Student: How does a nanobody grip a site made mostly of loops, where exposed backbone and aromatic rings lie beside acidic side chains? The target is a DUF1904 domain-containing protein from Bacteroidales.

Target sequence: MPFLRFHAVEKSRLDLVGERLISEIVRTLGCPRETVVIEAIDSSFISGHEQFQAYPFVKVEYFKRPLEQQNAVAKIIFECLKEIGYPESDVYFSFLEKDCYYENGEVIK

Starting nanobody: QVQLQESGGGLVQPGGSLTLSCAASGYTDSIKLMGWFRQAPGKENEGVAAIYIVGGVPTYADSVKGRFTISRDNAKDTVYLRMNSLKPEDTAIYYCASLVRVRGGGYRPDYWGQGTQVTVSS

Folding the sequences together gives this model.
């Protein structure tokens, strides 16, 4: 159940690589295709001083995998973003905990 | 050391256009990103636009999207800001800056130019 949340990426550009992102992640993680969720987050950034938001950052949230798979997911995201015109990006991971995911009000096993 | 020099500011009527230039000199090989900032009277400094030296999608502040265009000429180490459909609220001192990466998708200014005044008034 990988959730990919893209910040500072135009939706129309992200759409160009959406199918490739899903396919590469499914191949890497061995998860069902339908469990891959990709979001383009429409955010406003508050900059009240000498700082400027200029490159994408992406939160990946899933049940923890071996570091080799984690590194592969991060590289897939970076290469896809670079191809659609974002030469720099940050990717960071947050891990779902056992017994912390509910489906229609019921904890999944 | 890097030195940045802006030019092209001036007085323009609402709806008018200006193009700002920023010439970079010195040790420019390490610069990956350049941008424009502005400071209106009594307001905080704000980012306007940024562009990668090599490739990449330009970034714009929401207040200038569709009206301003940032571009570059690598042969001249020069960055441009074409400003169209200018409004009185665009009145500010415009600064060119080189940008260094900060984690979390941001950049901060490293080297600043001296600034060029843009005044939009009837």
């Amino acid at each position: 159940m990988p959730f990919l949340r893209f910040h500072a990426v135009e939706k129309s550009r992200l759409d160009l690589v959406g199918e490739r992102l899903i396919s590469e992640i499914v191949r890497t993680l061995g998860c069902p295709r339908e469990t891959v969720v990709i979001e383009a987050i429409d955010s406003s950034f508050i900059s009240g001083h000498e700082q400027f938001q200029a490159y994408p950052f992406v939160k990946v949230e899933y049940f923890k995998r071996p570091l080799e798979q984690q590194n592969a997911v991060a590289k897939i995201i970076f290469e896809c973003l670079k191809e659609i015109g974002y030469p720099e990006s940050d990717v960071y991971f947050s891990f779902l905990e056992k017994d912390c995911y509910y489906e229609n009000g019921e904890v999944i096993k | 050391q890097v030195q940045l020099q802006e030019s092209g500011g001036g007085l323009v009527q609402p709806g008018g256009s200006l193009t700002l230039s920023c010439a970079a000199s010195g040790y420019t090989d390490s610069i990956k990103l350049m941008g424009w900032f502005r400071q209106a009277p009594g307001k905080e400094n704000e980012g306007v636009a940024a562009i990668y030296i090599v490739g990449g999608v330009p970034t714009y502040a929401d207040s200038v999207k569709g009206r301003f265009t940032i571009s570059r000429d690598n042969a001249k180490d020069t960055v441009y800001l074409r400003m169209n459909s200018l409004k009185p609220e665009d009145t500010a001192i415009y600064y060119c800056a080189s940008l260094v990466r900060v984690r979390g998708g941001g950049y901060r200014p490293d080297y600043w130019g001296q600034g060029t005044q843009v005044t939009v008034s009837s």

Tutor: It has to cover the rings while replacing the hydrogen bonds that polar groups give up with water. The structures here are computed, and each outcome reflects a model's assessment of the interface rather than a measurement. Numbering is sequential along each chain, not by an antibody scheme.

Student: What happens when the binder's Tyr52, in CDR2, goes to Leu?

Tutor: Predicted affinity is lower. Tyr52 rests against the target's Pro87 and Glu88, whereas the Leu variant has no reliable pose. In this setting, the ring or its hydroxyl may supply something Leu cannot.

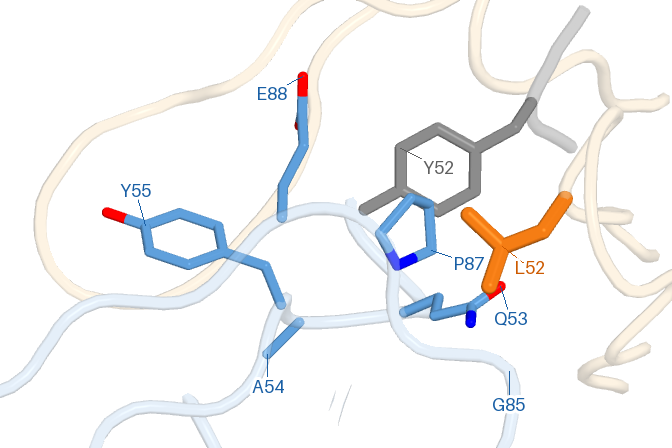
Tyr52 to Leu near target Pro87 and Glu88, with the old side chain gray, the new one orange and target residues blue. The close-ups each come from a single predicted structure, whose polar contacts are dashed; the discussion ignores those that don't recur across predictions.

Student: And Gly56 to His, in the same loop?

Tutor: It ranks lower. Gly56 only grazes the target's Gly85 and Pro87, and with His the model cannot settle on a complex. A ring may crowd that spot.

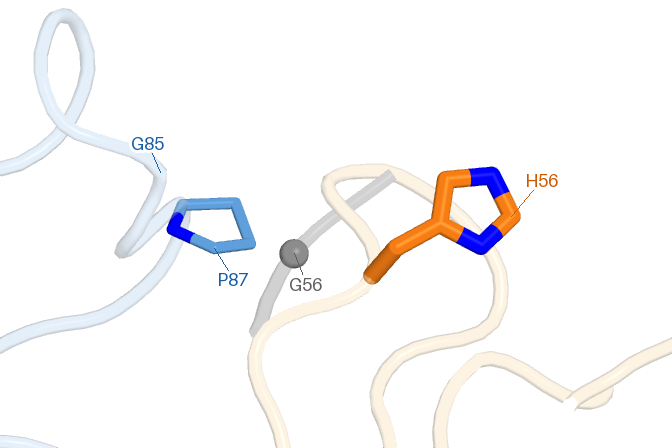
Gly56 to His beside target Gly85 and Pro87.

Student: What about Tyr52 to Trp together with Gly104 to Ile, in CDR3?

Tutor: The modelled interaction gets weaker. The starting design has Tyr52 against target Pro87 and Glu88, and the Gly104 backbone hydrogen-bonded to target Asp90. With both enlarged, the placement is uncertain, and either mutation could be responsible.

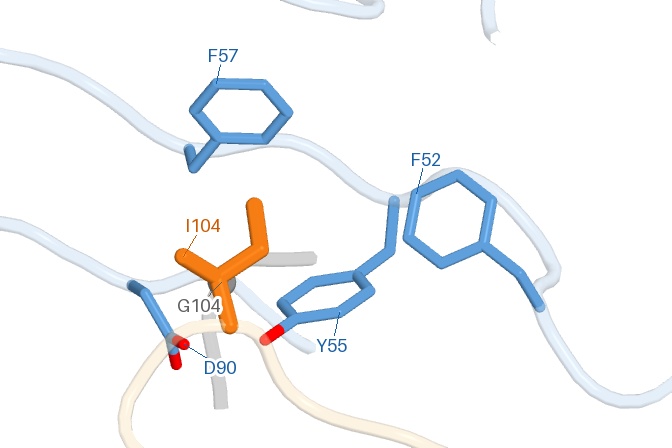
Gly104 to Ile near target Tyr55, Phe57 and Asp90.

Student: Suppose Arg101 in CDR3 becomes Ile.

Tutor: Predicted binding is reduced. Arg101 forms salt bridges with the target's Glu88 and Asp90, and both touches and hydrogen-bonds to its Tyr55. Ile offers neither charge nor a side-chain donor, which plausibly explains why no dependable pose emerges.

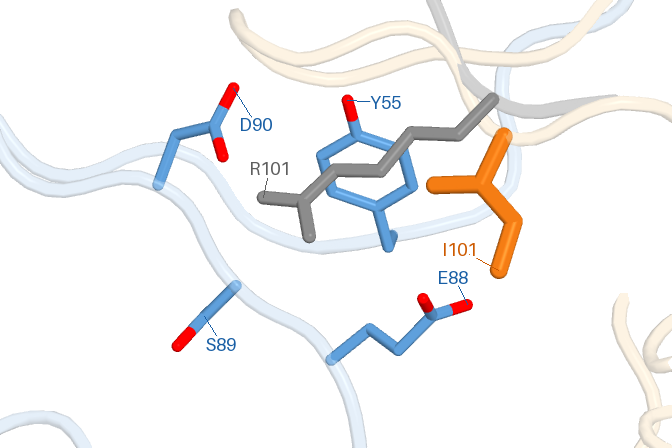
Arg101 to Ile, laid onto the earlier pose near target Tyr55, Glu88 and Asp90.

Student: How does Tyr107 to Phe, also in CDR3, fare?

Tutor: It ranks about the same, so the starting design remains the running best. The ring still lies against target Ala54 and Tyr55, but the hydroxyl's bond to target Glu88 goes, as does a backbone bond with target Phe52. The binder's Tyr52 picks up a hydrogen bond to Glu88, perhaps compensating.

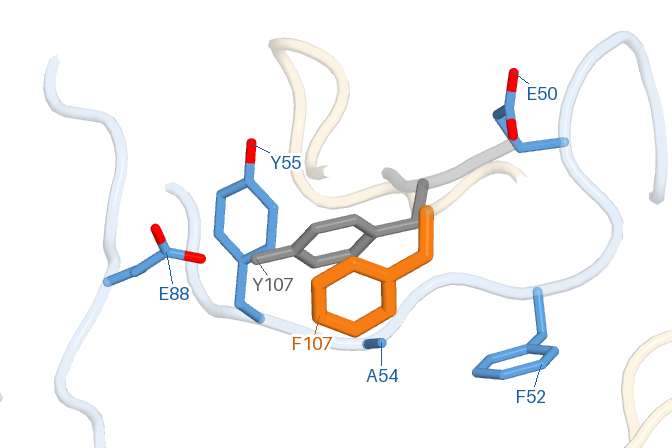
Tyr107 to Phe among target Phe52, Ala54, Tyr55 and Glu88.

Student: What does Gly56 to Gln do?

Tutor: It lowers predicted affinity. Gln is more flexible than His, yet the light touch on target Gly85 and Pro87 again gives way to an uncertain pose.

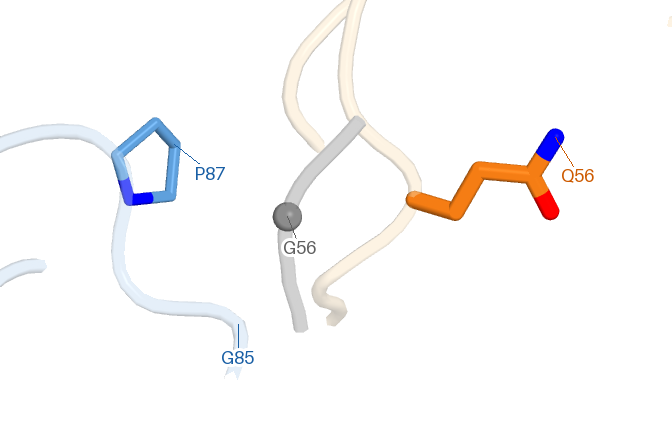
Gly56 to Gln, laid onto the earlier pose beside target Gly85 and Pro87.

Student: And Tyr52 to Val?

Tutor: This variant ranks lower, with no trustworthy placement. Short, branched Val may not reach across target Pro87 and Glu88 as Tyr does.

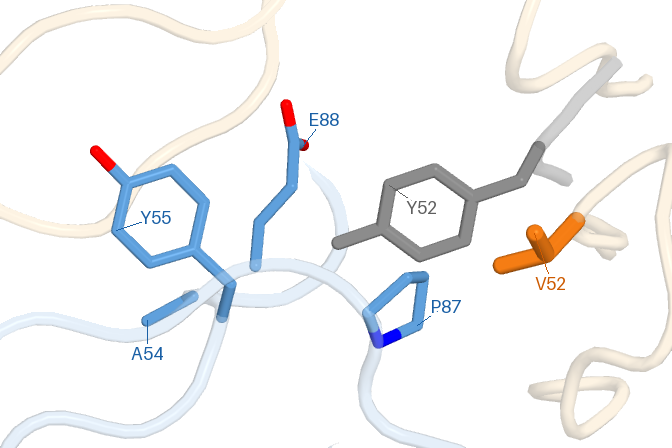
Tyr52 to Val near target Pro87 and Glu88.

Student: How about Gly56 to Asp?

Tutor: The modelled interaction weakens, and the position beside target Gly85 and Pro87 is again unresolved. Since His, Gln and Asp all fare alike, I infer that the loop needs glycine's small size or its backbone freedom.

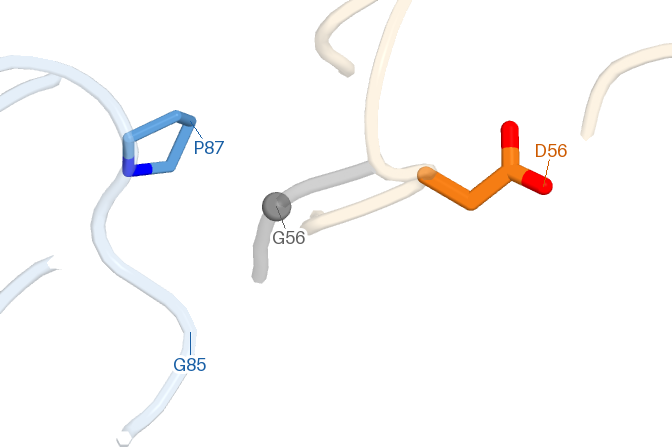
Gly56 to Asp, laid onto the earlier pose beside target Gly85 and Pro87.

Student: In CDR1, what comes of Leu33 to Arg?

Tutor: Predicted binding is improved, making this the running best. Leu hardly reaches target Ala54, while the longer Arg lies against target Gln53 and hydrogen-bonds to its backbone. The binder's Thr59 gains a bond to the target's Phe52 backbone, and Arg101 now presses on target Glu88. These gains seem to outweigh the lost contact of Val57 with target Tyr86 and the lost backbone bonds from Gly105 and Tyr107 to target Gln53 and Phe52, respectively.

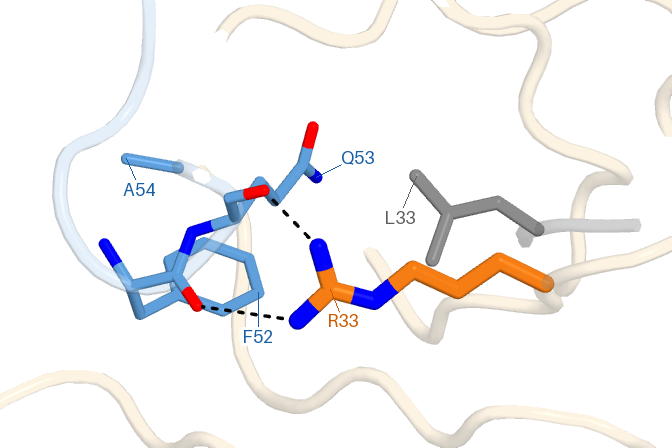
Leu33 to Arg near target Phe52, Gln53 and Ala54.

Student: With Arg33 in place, what does Tyr52 to Leu do?

Tutor: Predicted affinity is higher, and Leu52 is carried forward. Leu keeps the contacts with target Pro87 and Glu88, while Arg33 leaves target Gln53 to form a salt bridge with Glu88. Val57 regains target Tyr86, and Thr59 moves its bond from the target's Phe52 backbone to that of Ala54. Perhaps the smaller side chain lets Arg33 reach the acid, an opportunity missing when this mutation sits beside Leu33.

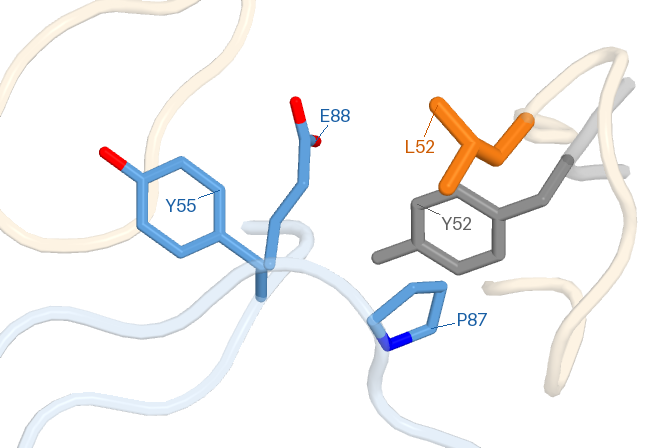
Tyr52 to Leu near target Tyr55, Pro87 and Glu88.

Student: What about Val54 to Thr, in CDR2?

Tutor: It ranks higher and joins the running best. Neither residue makes a lasting contact with the target, so the contacts do not explain the gain.

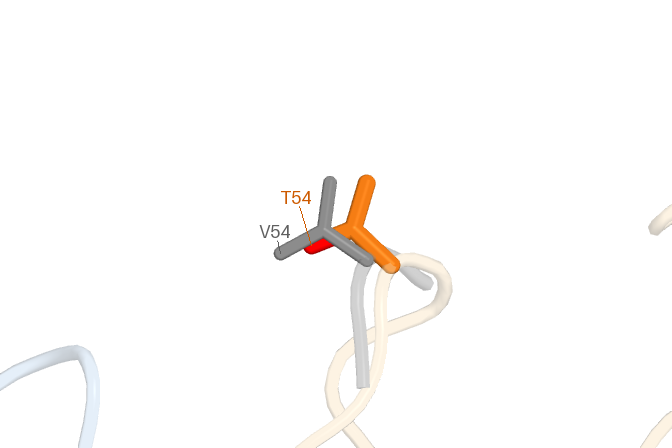
Val54 to Thr, with no target residue close enough to be drawn.

Student: And Gly106 to Leu, in CDR3?

Tutor: Predicted binding is essentially unchanged, so Gly stays. Gly skims the target from Phe52 to Tyr55, whereas Leu settles against Gln53. The binder's framework Phe37 loses contact with target Phe52, possibly cancelling any benefit.

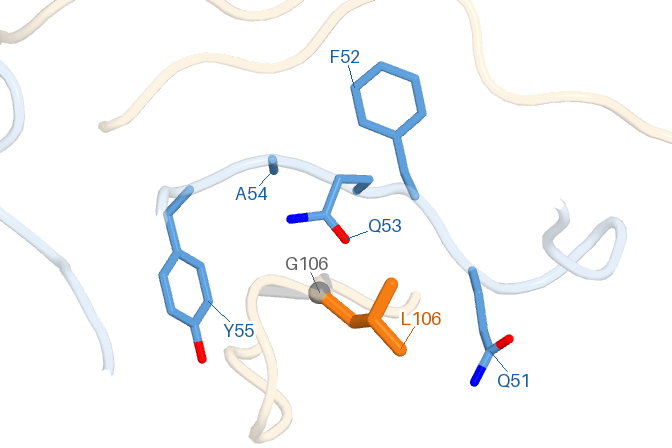
Gly106 to Leu beside target Phe52, Gln53, Ala54 and Tyr55.

Student: Suppose Gly56 goes to Tyr and Gly105, in CDR3, goes to His.

Tutor: The modelled interaction gets far weaker, with no credible pose. Gly56 sits by target Gly85 and Pro87, and the Gly105 backbone hydrogen-bonds to target Ala54 and Tyr55. Rings could disturb either close approach, but this pair cannot separate their effects.

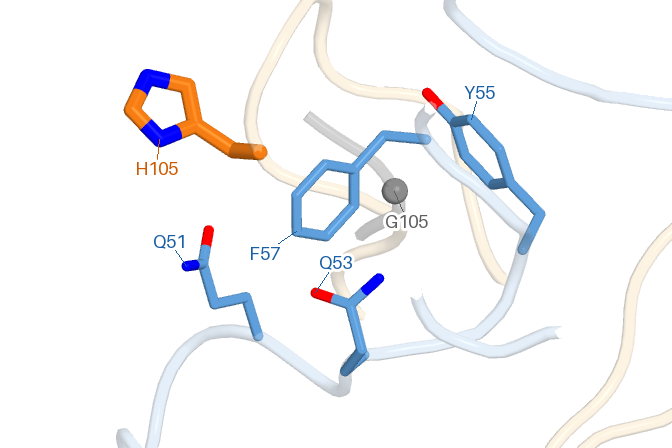
Gly105 to His, laid onto the earlier pose near target Gln53, Tyr55 and Phe57.

Student: How does Tyr107 to Phe fare in the running best?

Tutor: Predicted affinity is much lower. Phe keeps the backbone bond with target Phe52 and the contacts with target Ala54 and Tyr55. It loses the hydrogen bond to target Glu88, however, and Leu52 also loses touch with that residue. Earlier, the binder's Tyr52 could supply a replacement hydroxyl. Leu52 cannot, which may be why the same mutation now costs so much.

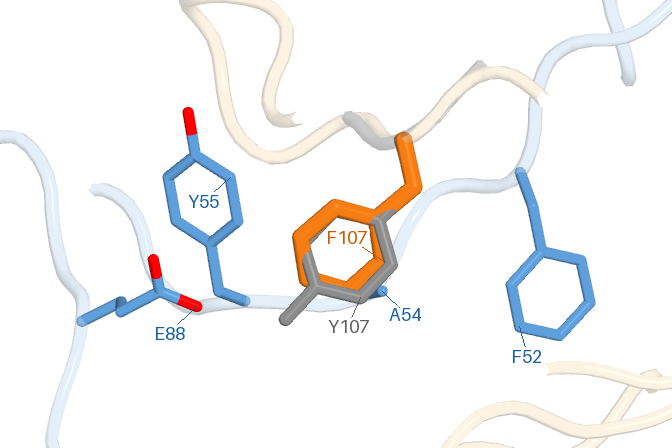
Tyr107 to Phe near target Phe52, Ala54, Tyr55 and Glu88.

Student: What if Arg101 to Gln accompanies Tyr107 to Phe?

Tutor: That ranks far lower, and the model finds no convincing arrangement. The pair removes the charge that meets target Glu88 and Asp90, along with the hydroxyl that bonds to Glu88. Phe107 alone already brings a large drop, so the share due to Gln101 is unclear.

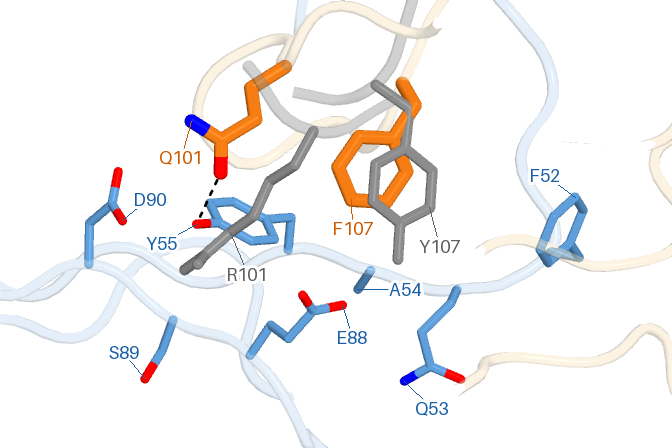
Arg101 to Gln and Tyr107 to Phe near target Tyr55, Glu88, Ser89 and Asp90.

Student: And Thr59 to Ser, in CDR2, combined with Gly106 to Leu?

Tutor: Predicted binding is improved, and both are kept. Like Thr, Ser touches target Phe52 and Ala54 and hydrogen-bonds to the Ala54 backbone. Leu106 again meets target Gln53 while Phe37 loses target Phe52. Leu106 alone makes little difference, which points to Ser59 or the combination, though the contacts do not show why.

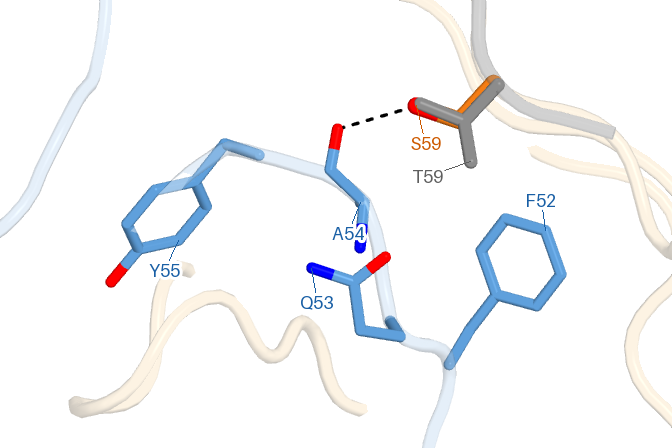
Thr59 to Ser near target Phe52, Gln53 and Ala54.

Student: Which design is best overall?

Tutor: This last one, carrying Arg33, Leu52, Thr54, Ser59 and Leu106. It ranks far higher than the start, and its interface is predicted with confidence.

Final nanobody: QVQLQESGGGLVQPGGSLTLSCAASGYTDSIKRMGWFRQAPGKENEGVAAILITGGVPSYADSVKGRFTISRDNAKDTVYLRMNSLKPEDTAIYYCASLVRVRGGLYRPDYWGQGTQVTVSS

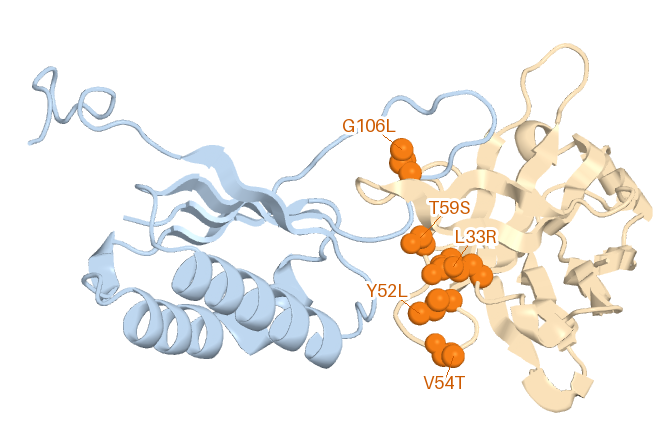
The whole final complex, with the target pale blue, the binder pale orange and side chains that differ from the start as orange spheres.

Student: So what does this target want from a binder?

Tutor: The predictions favor positive charges and hydrogen-bond donors facing its acids: Arg101 at target Asp90, with Arg33 and the Tyr107 hydroxyl at target Glu88. Along the target's Phe52 to Tyr55, they favor backbone hydrogen bonds from Gly105 and Tyr107, cover from the Tyr107 ring, and a small hydroxyl side chain at binder position 59. Over the target's Gly85 to Glu88, they favor nonpolar contact from Val57 and Leu52, the latter provided Arg33 is present. Thr54 is preferred for reasons the contacts leave open.

They argue against replacing Gly56, removing the charge of Arg101, or dropping the Tyr107 hydroxyl when nothing can stand in for it. Bulk at binder positions 104 and 105 is also suspect, though it appears only alongside other mutations.